The target was a 2'-5' RNA ligase family protein.

Target sequence: MRGDYGVARLTGAVMPTHGQTGLVIPVPAADALLASVGDRYPGTVREGLPAHVSLLYPFVVAAELDERVTTALNELFVEQLPIAVDFVECYRRGGFVALRPDPSDWLDELISKTRRRWPDVVPYEGVYGDVEPHLTVALRCSAETAVRIEQEVSAELPIWAELCEAWLLVFEGRWTLRGRFEFGDSAAS

Starting minibinder, the first template: MSEKYKELYEKLKKYGKDPRTLIYVGQELFDAMSKEEKKELIKLLKSKDYEKASKALIDFLERQ

Here is the predicted structure of the unmutated complex.
């Protein structure tokens, strides 16, 4: 869900606000890696969120989630094939550490398809130019810590993943799951 | 069979148990499939039944 919050303004965390939502693809194959990094480097891994790739964040605010939005989400994913990727590269940018999927083409297309469906929603990621698919490992760490995380995480790659669903998350004091959209399923569960 | 479909067929013959190949070929063929064929392919890929997914894609191509 989280990505680059812009440049050097990350001295305090950008906190989600009540009623913000996000669309993500969970990546359970990477959960153990993130747990390990969080244990070794407390405060660098976002708590309360599993490993994921963001499709669109922020999304439609919770107060405006209605049956039209849910129907559009079902339509978006009903004919989506599973997406197969290897997370093969760990990279860093300042205090941000992430995994790069390979191939990225189908994630790029799904992200683009999602943005085209809600063109008036302005994502936090990409406002300053970078919209590349990724799995965030660590945020808001020192440059020295980010180098160590990158080196240690790189030794544990690749991580194979088959992505089969999207989640709608809502922030109400913590992130909670509002809906699951399995690829190829005509109904939210 | 078109030249593109022949290329996809050859990929399946060589690499038909590789999930990446199956998803790639499935994406290239997906719009040409019936709704029933689409549902079956998605089901097979979600269940990781790559042998059946490969067979379904080959059978589709052979009908073209």
């Amino acid at each position: 869900m989280r990505g680059d919050y812009g440049v050097a303004r990350l001295t305090g965390a950008v906190m989600p606000t009540h009623g913000q939502t996000g669309l993500v693809i969970p990546v359970p194959a990477a959960d153990a890696l993130l747990a390990s990094v969080g244990d070794r480097y407390p405060g660098t891994v976002r708590e309360g969120l599993p490993a994921h790739v963001s499709l669109l964040y922020p999304f439609v605010v919770a107060a405006e989630l209605d049956e039209r939005v849910t129907t559009a989400l079902n339509e978006l994913f009903v004919e989506q094939l599973p997406i197969a990727v290897d997370f093969v590269e760990c990279y860093r940018r300042g205090g941000f550490v992430a995994l790069r999927p390979d191939p990225s083409d189908w994630l790029d297309e799904l992200i683009s398809k999602t943005r085209r469906r809600w063109p008036d929603v302005v994502p936090y990621e990409g406002v300053y130019g970078d919209v590349e698919p990724h799995l965030t490992v660590a945020l808001r760490c020192s440059a020295e810590t980010a180098v160590r995380i990158e080196q240690e995480v790189s030794a544990e790659l690749p991580i194979w993943a088959e992505l089969c669903e999207a989640w709608l998350l809502v922030f109400e004091g913590r992130w909670t799951l509002r809906g699951r959209f399995e690829f190829g399923d005509s109904a939210a569960s | 069979m078109s030249e593109k479909y022949k290329e996809l067929y050859e990929k399946l013959k060589k690499y038909g148990k590789d999930p990446r190949t199956l998803i790639y070929v499935g994406q290239e063929l997906f719009d040409a499939m019936s709704k029933e064929e689409k549902k079956e392919l998605i089901k097979l890929l979600k269940s990781k039944d790559y042998e059946k997914a490969s067979k379904a894609l080959i059978d589709f191509l052979e009908r073209q």

All structures and effects were computed rather than measured, with each outcome drawn from a comparison of predicted interfaces.

The first variant, p.Pro19Lys with p.Lys46Leu, was predicted to diminish binding. In the template, Pro19 rested on target Trp160, while Lys46 formed a salt bridge with target Glu182 and a hydrogen bond to the Phe183 backbone. Leucine could supply neither polar interaction, but the variant could not be placed reliably, and either edit may have been responsible.

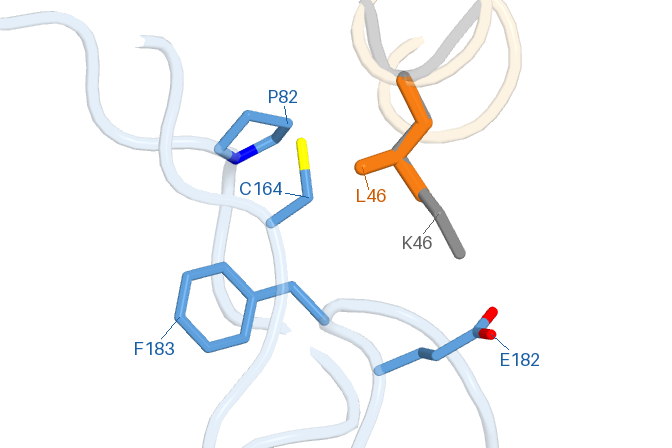
Edit p.Lys46Leu overlaid on the template's pose near target Glu182 and Phe183, with the old side chain gray, the new one orange and target residues blue. Only one of the repeated predictions is pictured each time, with dashes for its possible hydrogen bonds; the text follows the consensus of the predictions, so the two can differ.

Predicted affinity was lower for p.Arg20Met with p.Leu45Phe. Binder Arg20, in helix 2, had paired with target Asp86 and lain against Trp160, and binder Leu45, in helix 3, had touched target Pro82. No dependable binding mode emerged, possibly because of the missing charge or the bulkier ring.

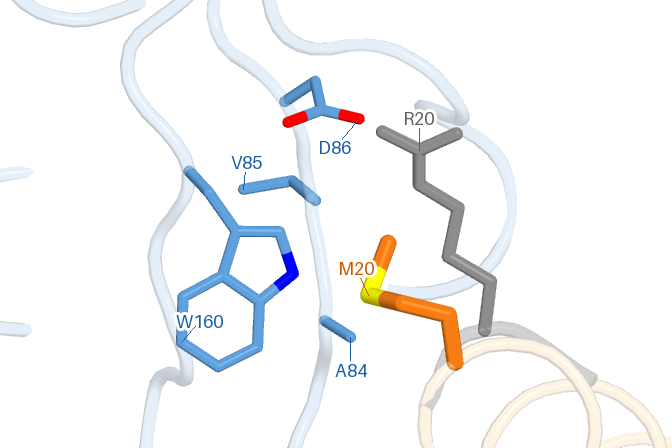
Edit p.Arg20Met beside target Asp86 and Trp160.

The pair p.Arg20Leu and p.Phe30Gln was computed to be unfavorable. It removed the charge facing target Asp86 and the aromatic ring covering target Glu79 and Leu81. Either loss could have mattered, and the new contacts were uncertain. The starting design remained the template.

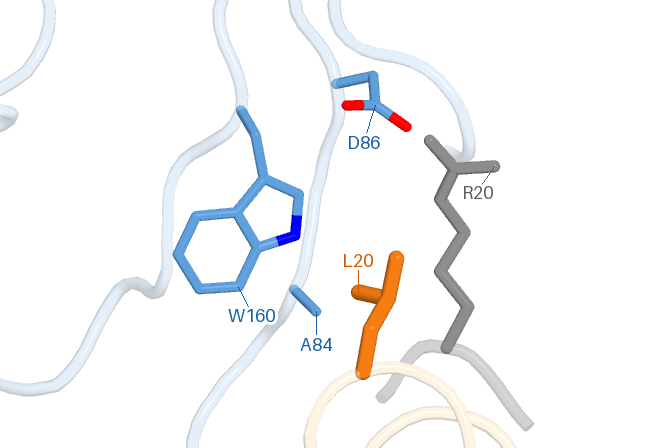
Edit p.Arg20Leu with target Ala84, Asp86 and Trp160.

With p.Gln27His, the modelled interface improved greatly. Like the glutamine before it, this helix 2 histidine lay against target Leu81 and Trp106, but it added a hydrogen bond to the backbone of target Pro82. A flat ring with polar nitrogens probably suited a site where hydrophobic side chains flank an accessible backbone. Binder Ile42 also gained contact with target Gln80, and binder Lys46 with target Cys164. This variant became the template.

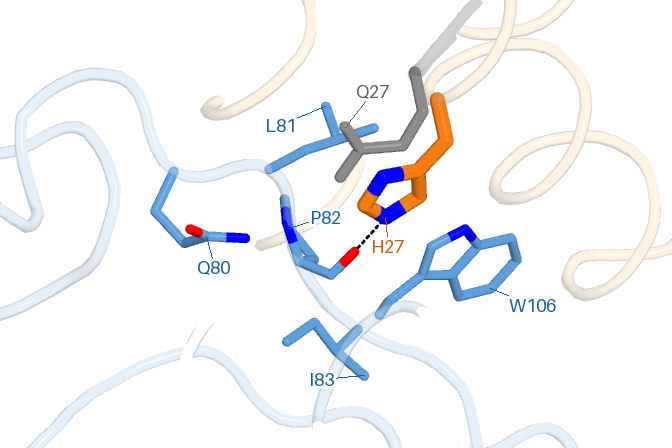
Edit p.Gln27His among target Leu81, Pro82 and Trp106.

The edit p.Gly26Ala left predicted affinity essentially unchanged. The helix 2 glycine had only grazed target Leu81, and the new methyl group settled against it, while binder Lys46 lost contact with target Cys164. The edit was not kept.

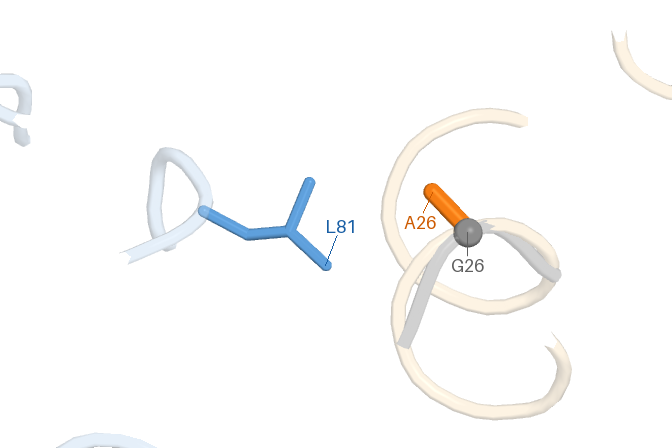
Edit p.Gly26Ala next to target Leu81.

Together, p.Leu45Glu and p.Lys48Arg were predicted to diminish binding sharply. In the template, Leu45 covered target Leu81 and Pro82, whereas the loop residue Lys48 hardly reached target Glu162. The variant had no trustworthy placement. A carboxylate on a nonpolar patch seemed the likelier cause, although the edits were not separated.

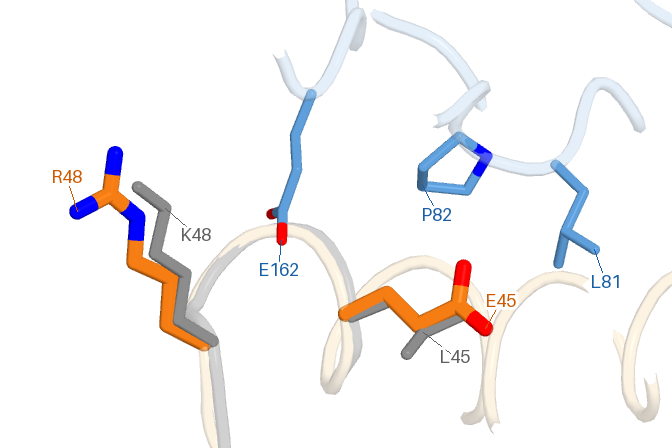
Edits p.Leu45Glu and p.Lys48Arg overlaid on the template's pose, with target Leu81, Pro82 and Glu162.

The single edit p.Leu45Pro was computed to be highly unfavorable. The leucine that had met target Leu81 and Pro82 was gone, and the complex was no longer well defined. Proline lacks a backbone amide hydrogen, so it may also have distorted helix 3.

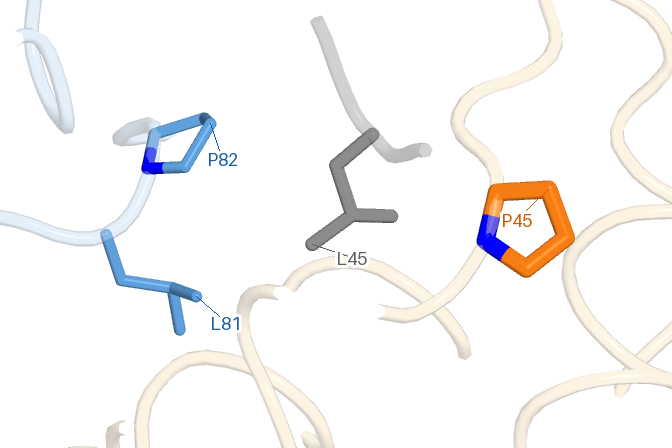
Edit p.Leu45Pro superimposed on the template's pose by target Leu81 and Pro82.

Predicted affinity was much lower with p.Arg20Ile. Arginine had offered both a charge for target Asp86 and a long side chain to lay on Trp160. Short, branched isoleucine could not form the salt bridge, which may explain why the binder found no convincing position.

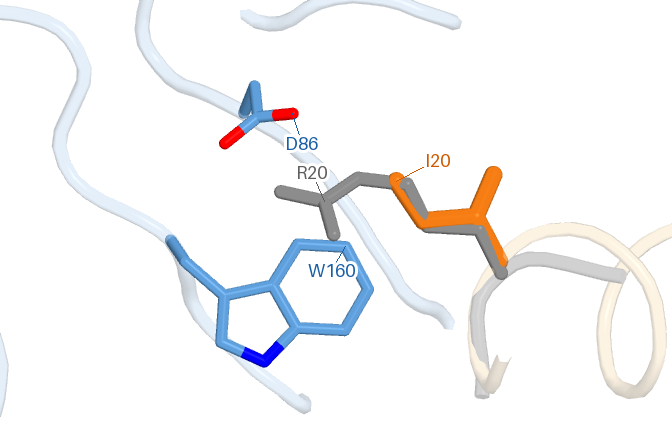
Edit p.Arg20Ile facing target Asp86 and Trp160.

On introducing p.Arg20Ser and p.Tyr24Phe, the modelled interface deteriorated markedly. Binder Ser20 made a hydrogen bond to target Trp160, but the bridge to Asp86 was lost. One helical turn along, Phe24 failed to maintain the tyrosine's contact with target Trp106, and binder Lys46 also left target Cys164. The new hydrogen bond apparently did not make up for these losses.

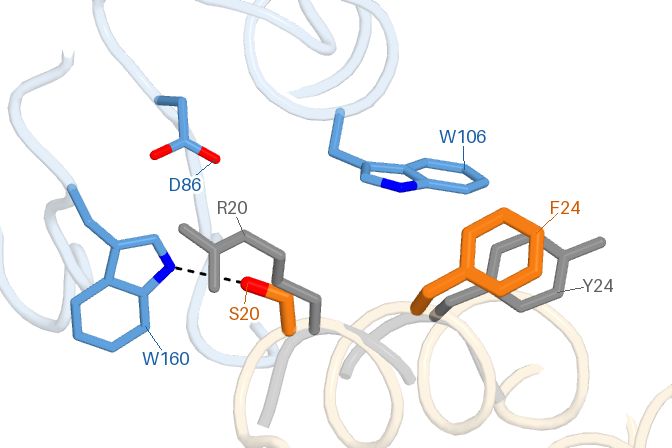
Edits p.Arg20Ser and p.Tyr24Phe with target Asp86, Trp106 and Trp160.

The variant carrying p.His27Asn and p.Lys35Glu was computed to be strongly unfavorable. Its contacts could not be assigned with confidence. Asparagine removed the ring lying against target Leu81 and Trp106, and the charge reversal in helix 3 may have repelled target Glu79, which the lysine had only brushed.

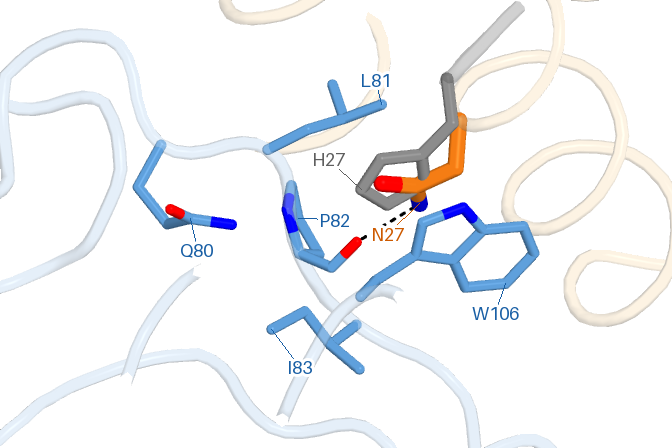
Edit p.His27Asn near target Leu81, Pro82 and Trp106.

The edit p.Lys48His was computed to be roughly neutral. Histidine turned a marginal contact with target Glu162 into a hydrogen bond, while binder Lys46 parted from target Cys164. A polar bond from a loop may have gained little in competition with water. The template still carried only p.Gln27His.

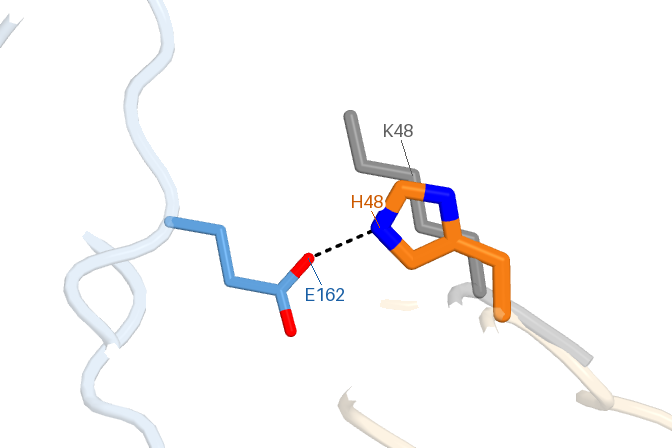
Edit p.Lys48His beside target Glu162.

In helix 3, p.Ile42Leu with p.Ser47Asn was predicted to boost binding. Binder Ile42 had touched target Glu79 through Pro82 and Gly184, of which leucine retained Glu79 and Leu81. Position 47 had no lasting contact before or after. Elsewhere, binder Ile23 gained packing against target Pro82 and Ile83, and binder Lys48 formed a salt bridge with target Glu162. In exchange, binder Lys38 lost its bridge to target Glu79, and binder Lys46 its contacts with target Cys164 and Phe183. The pattern suggested a resettling of the interface that could not be credited to either edit alone. Both entered the template.

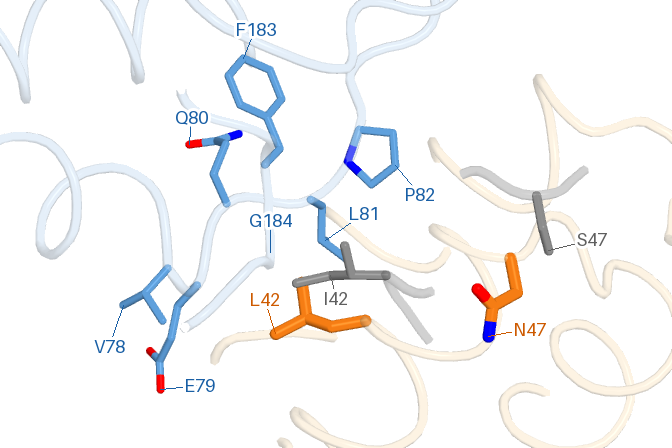
Edits p.Ile42Leu and p.Ser47Asn with target Glu79, Leu81, Pro82 and Gly184.

Predicted affinity was higher with p.Gly16Pro and p.Gly26Ala. Binder Ala26 again met target Leu81, while binder Leu41 withdrew from it. Loop position 16 made no persistent contact as either residue, though proline may have stiffened the approach to helix 2. Since alanine alone had been neutral in an earlier template, the gain could have come from proline, the combination or the changed background. Both edits were carried forward.

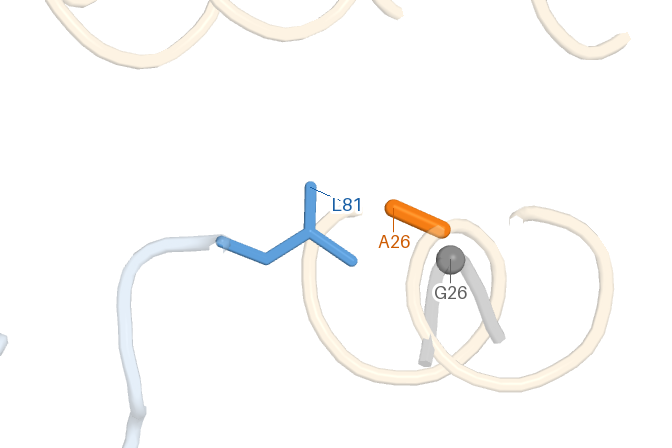
Edit p.Gly26Ala opposite target Leu81.

The modelled interface deteriorated with p.Arg20Tyr. Tyrosine stayed against target Trp160 and reached Pro103, but gave up the salt bridge to Asp86. Aromatic packing seemed an incomplete substitute for the charge pair.

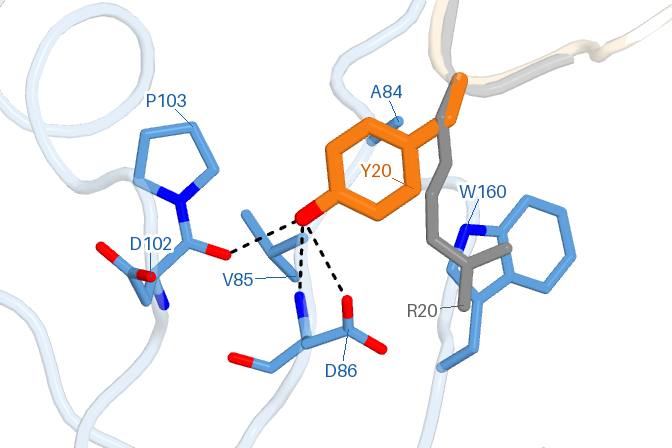
Edit p.Arg20Tyr among target Asp86, Pro103 and Trp160.

Combining p.His27Asn with p.Phe30Tyr was predicted to diminish binding substantially. Binder Asn27 kept the histidine's partners, including the hydrogen bond to target Pro82. Binder Tyr30 stayed on target Leu81 and traded packing against Glu79 for a hydrogen bond to its backbone. Binder Glu28 gained contact with target Trp106, and binder Ala26 lost target Leu81. These modest changes did not explain so large a decline.

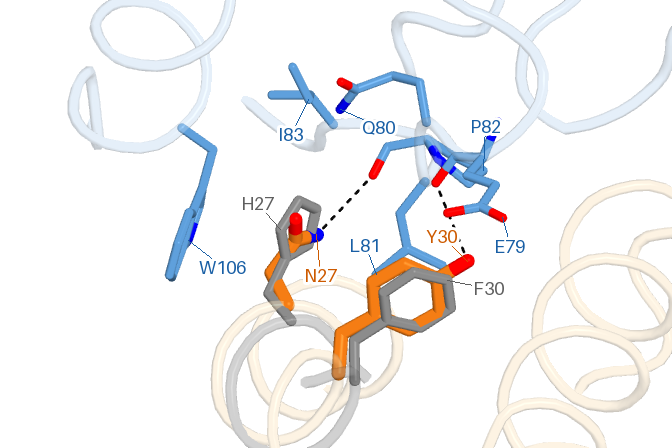
Edits p.His27Asn and p.Phe30Tyr with target Glu79, Leu81, Pro82 and Trp106.

For p.Lys38Arg with p.Leu45Tyr, predicted affinity was far lower. Binder Arg38 turned a faint contact with target Glu79 into a salt bridge, and binder Tyr45 kept target Pro82 while adding packing and a hydrogen bond to Glu162. However, binder Pro19 left target Trp160, and binder Ile23 exchanged target Ala84 and Glu162 for Leu81. The larger side chains on helix 3 may have displaced helix 2.

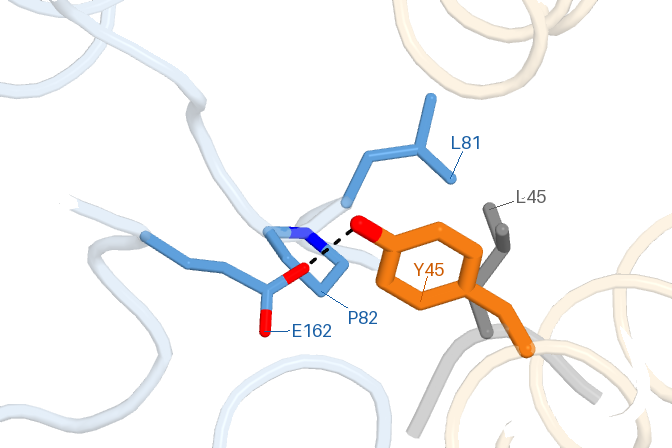
Edit p.Leu45Tyr near target Leu81, Pro82 and Glu162.

With p.Leu42Ala and p.Tyr50Val, the modelled interface deteriorated severely. In this template Leu42 touched target Glu79, Leu81 and Gly184, but alanine reached only Glu79. In helix 4, valine lost the tyrosine's hydrogen bond to target Glu162, and binder Pro19 also came away from target Trp160. New packing by binder Ile23, Leu41 and Lys46, on target Trp106, Leu81 and Glu182 respectively, apparently could not compensate. The template was retained.

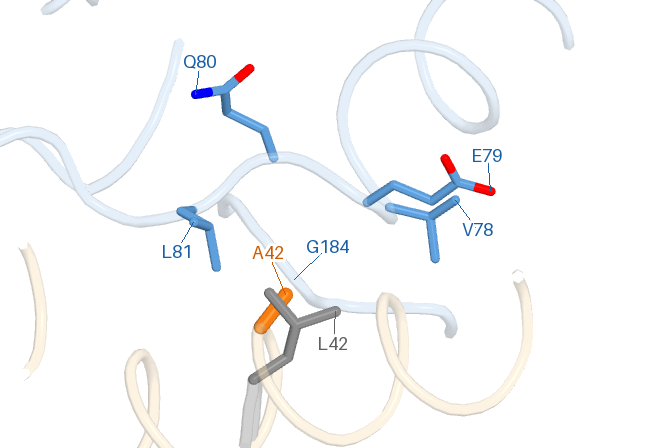
Edit p.Leu42Ala with target Glu79, Leu81 and Gly184.

The best design overall carried p.Gly16Pro, p.Gly26Ala, p.Gln27His, p.Ile42Leu and p.Ser47Asn. Its interface was modelled with confidence, and its predicted affinity was far higher than that of the starting design.

Final sequence: MSEKYKELYEKLKKYPKDPRTLIYVAHELFDAMSKEEKKELLKLLKNKDYEKASKALIDFLERQ

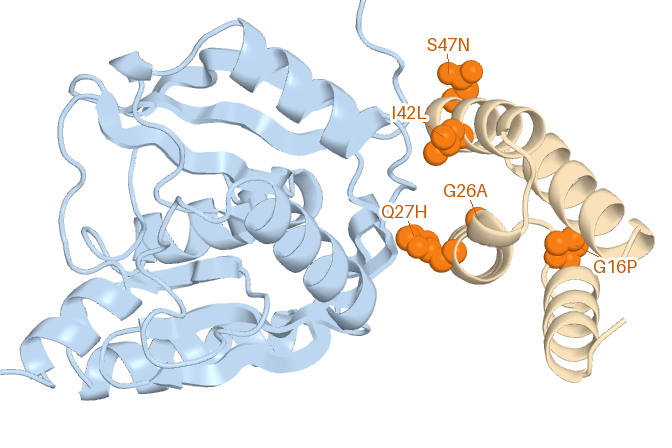
The final complex, with the target pale blue, the binder pale orange and side chains that differ from the start as orange spheres.

The predictions favored a binder that covered the target's Leu81, Pro82 and Trp106 patch while also hydrogen bonding to the Pro82 backbone. Histidine at binder position 27 joined packing with that bond and gave the only gain traceable to a single edit. Around it, the favored binder placed Ile23, Ala26, Phe30, Leu42 and Leu45 along the target's Glu79 to Ala84 stretch, with Tyr24 on target Trp106 and Pro19 on target Trp160. Binder position 20 favored arginine, probably because it could engage both target Asp86 and Trp160. At the acidic rim, binder Lys46 paired with target Glu182 and Asp185, while binder Lys48 and Tyr50 met target Glu162.

The predictions argued against uncharged replacements for binder Arg20 and against proline at 45. On the weaker evidence of paired edits, they also disfavored acidic or aromatic residues at 45, asparagine at 27, more polar residues at 30, and shortened side chains at 42 and 50. Extra polar bonds at the rim were not enough on their own, and the favored designs kept close nonpolar packing together with the Arg20 salt bridge.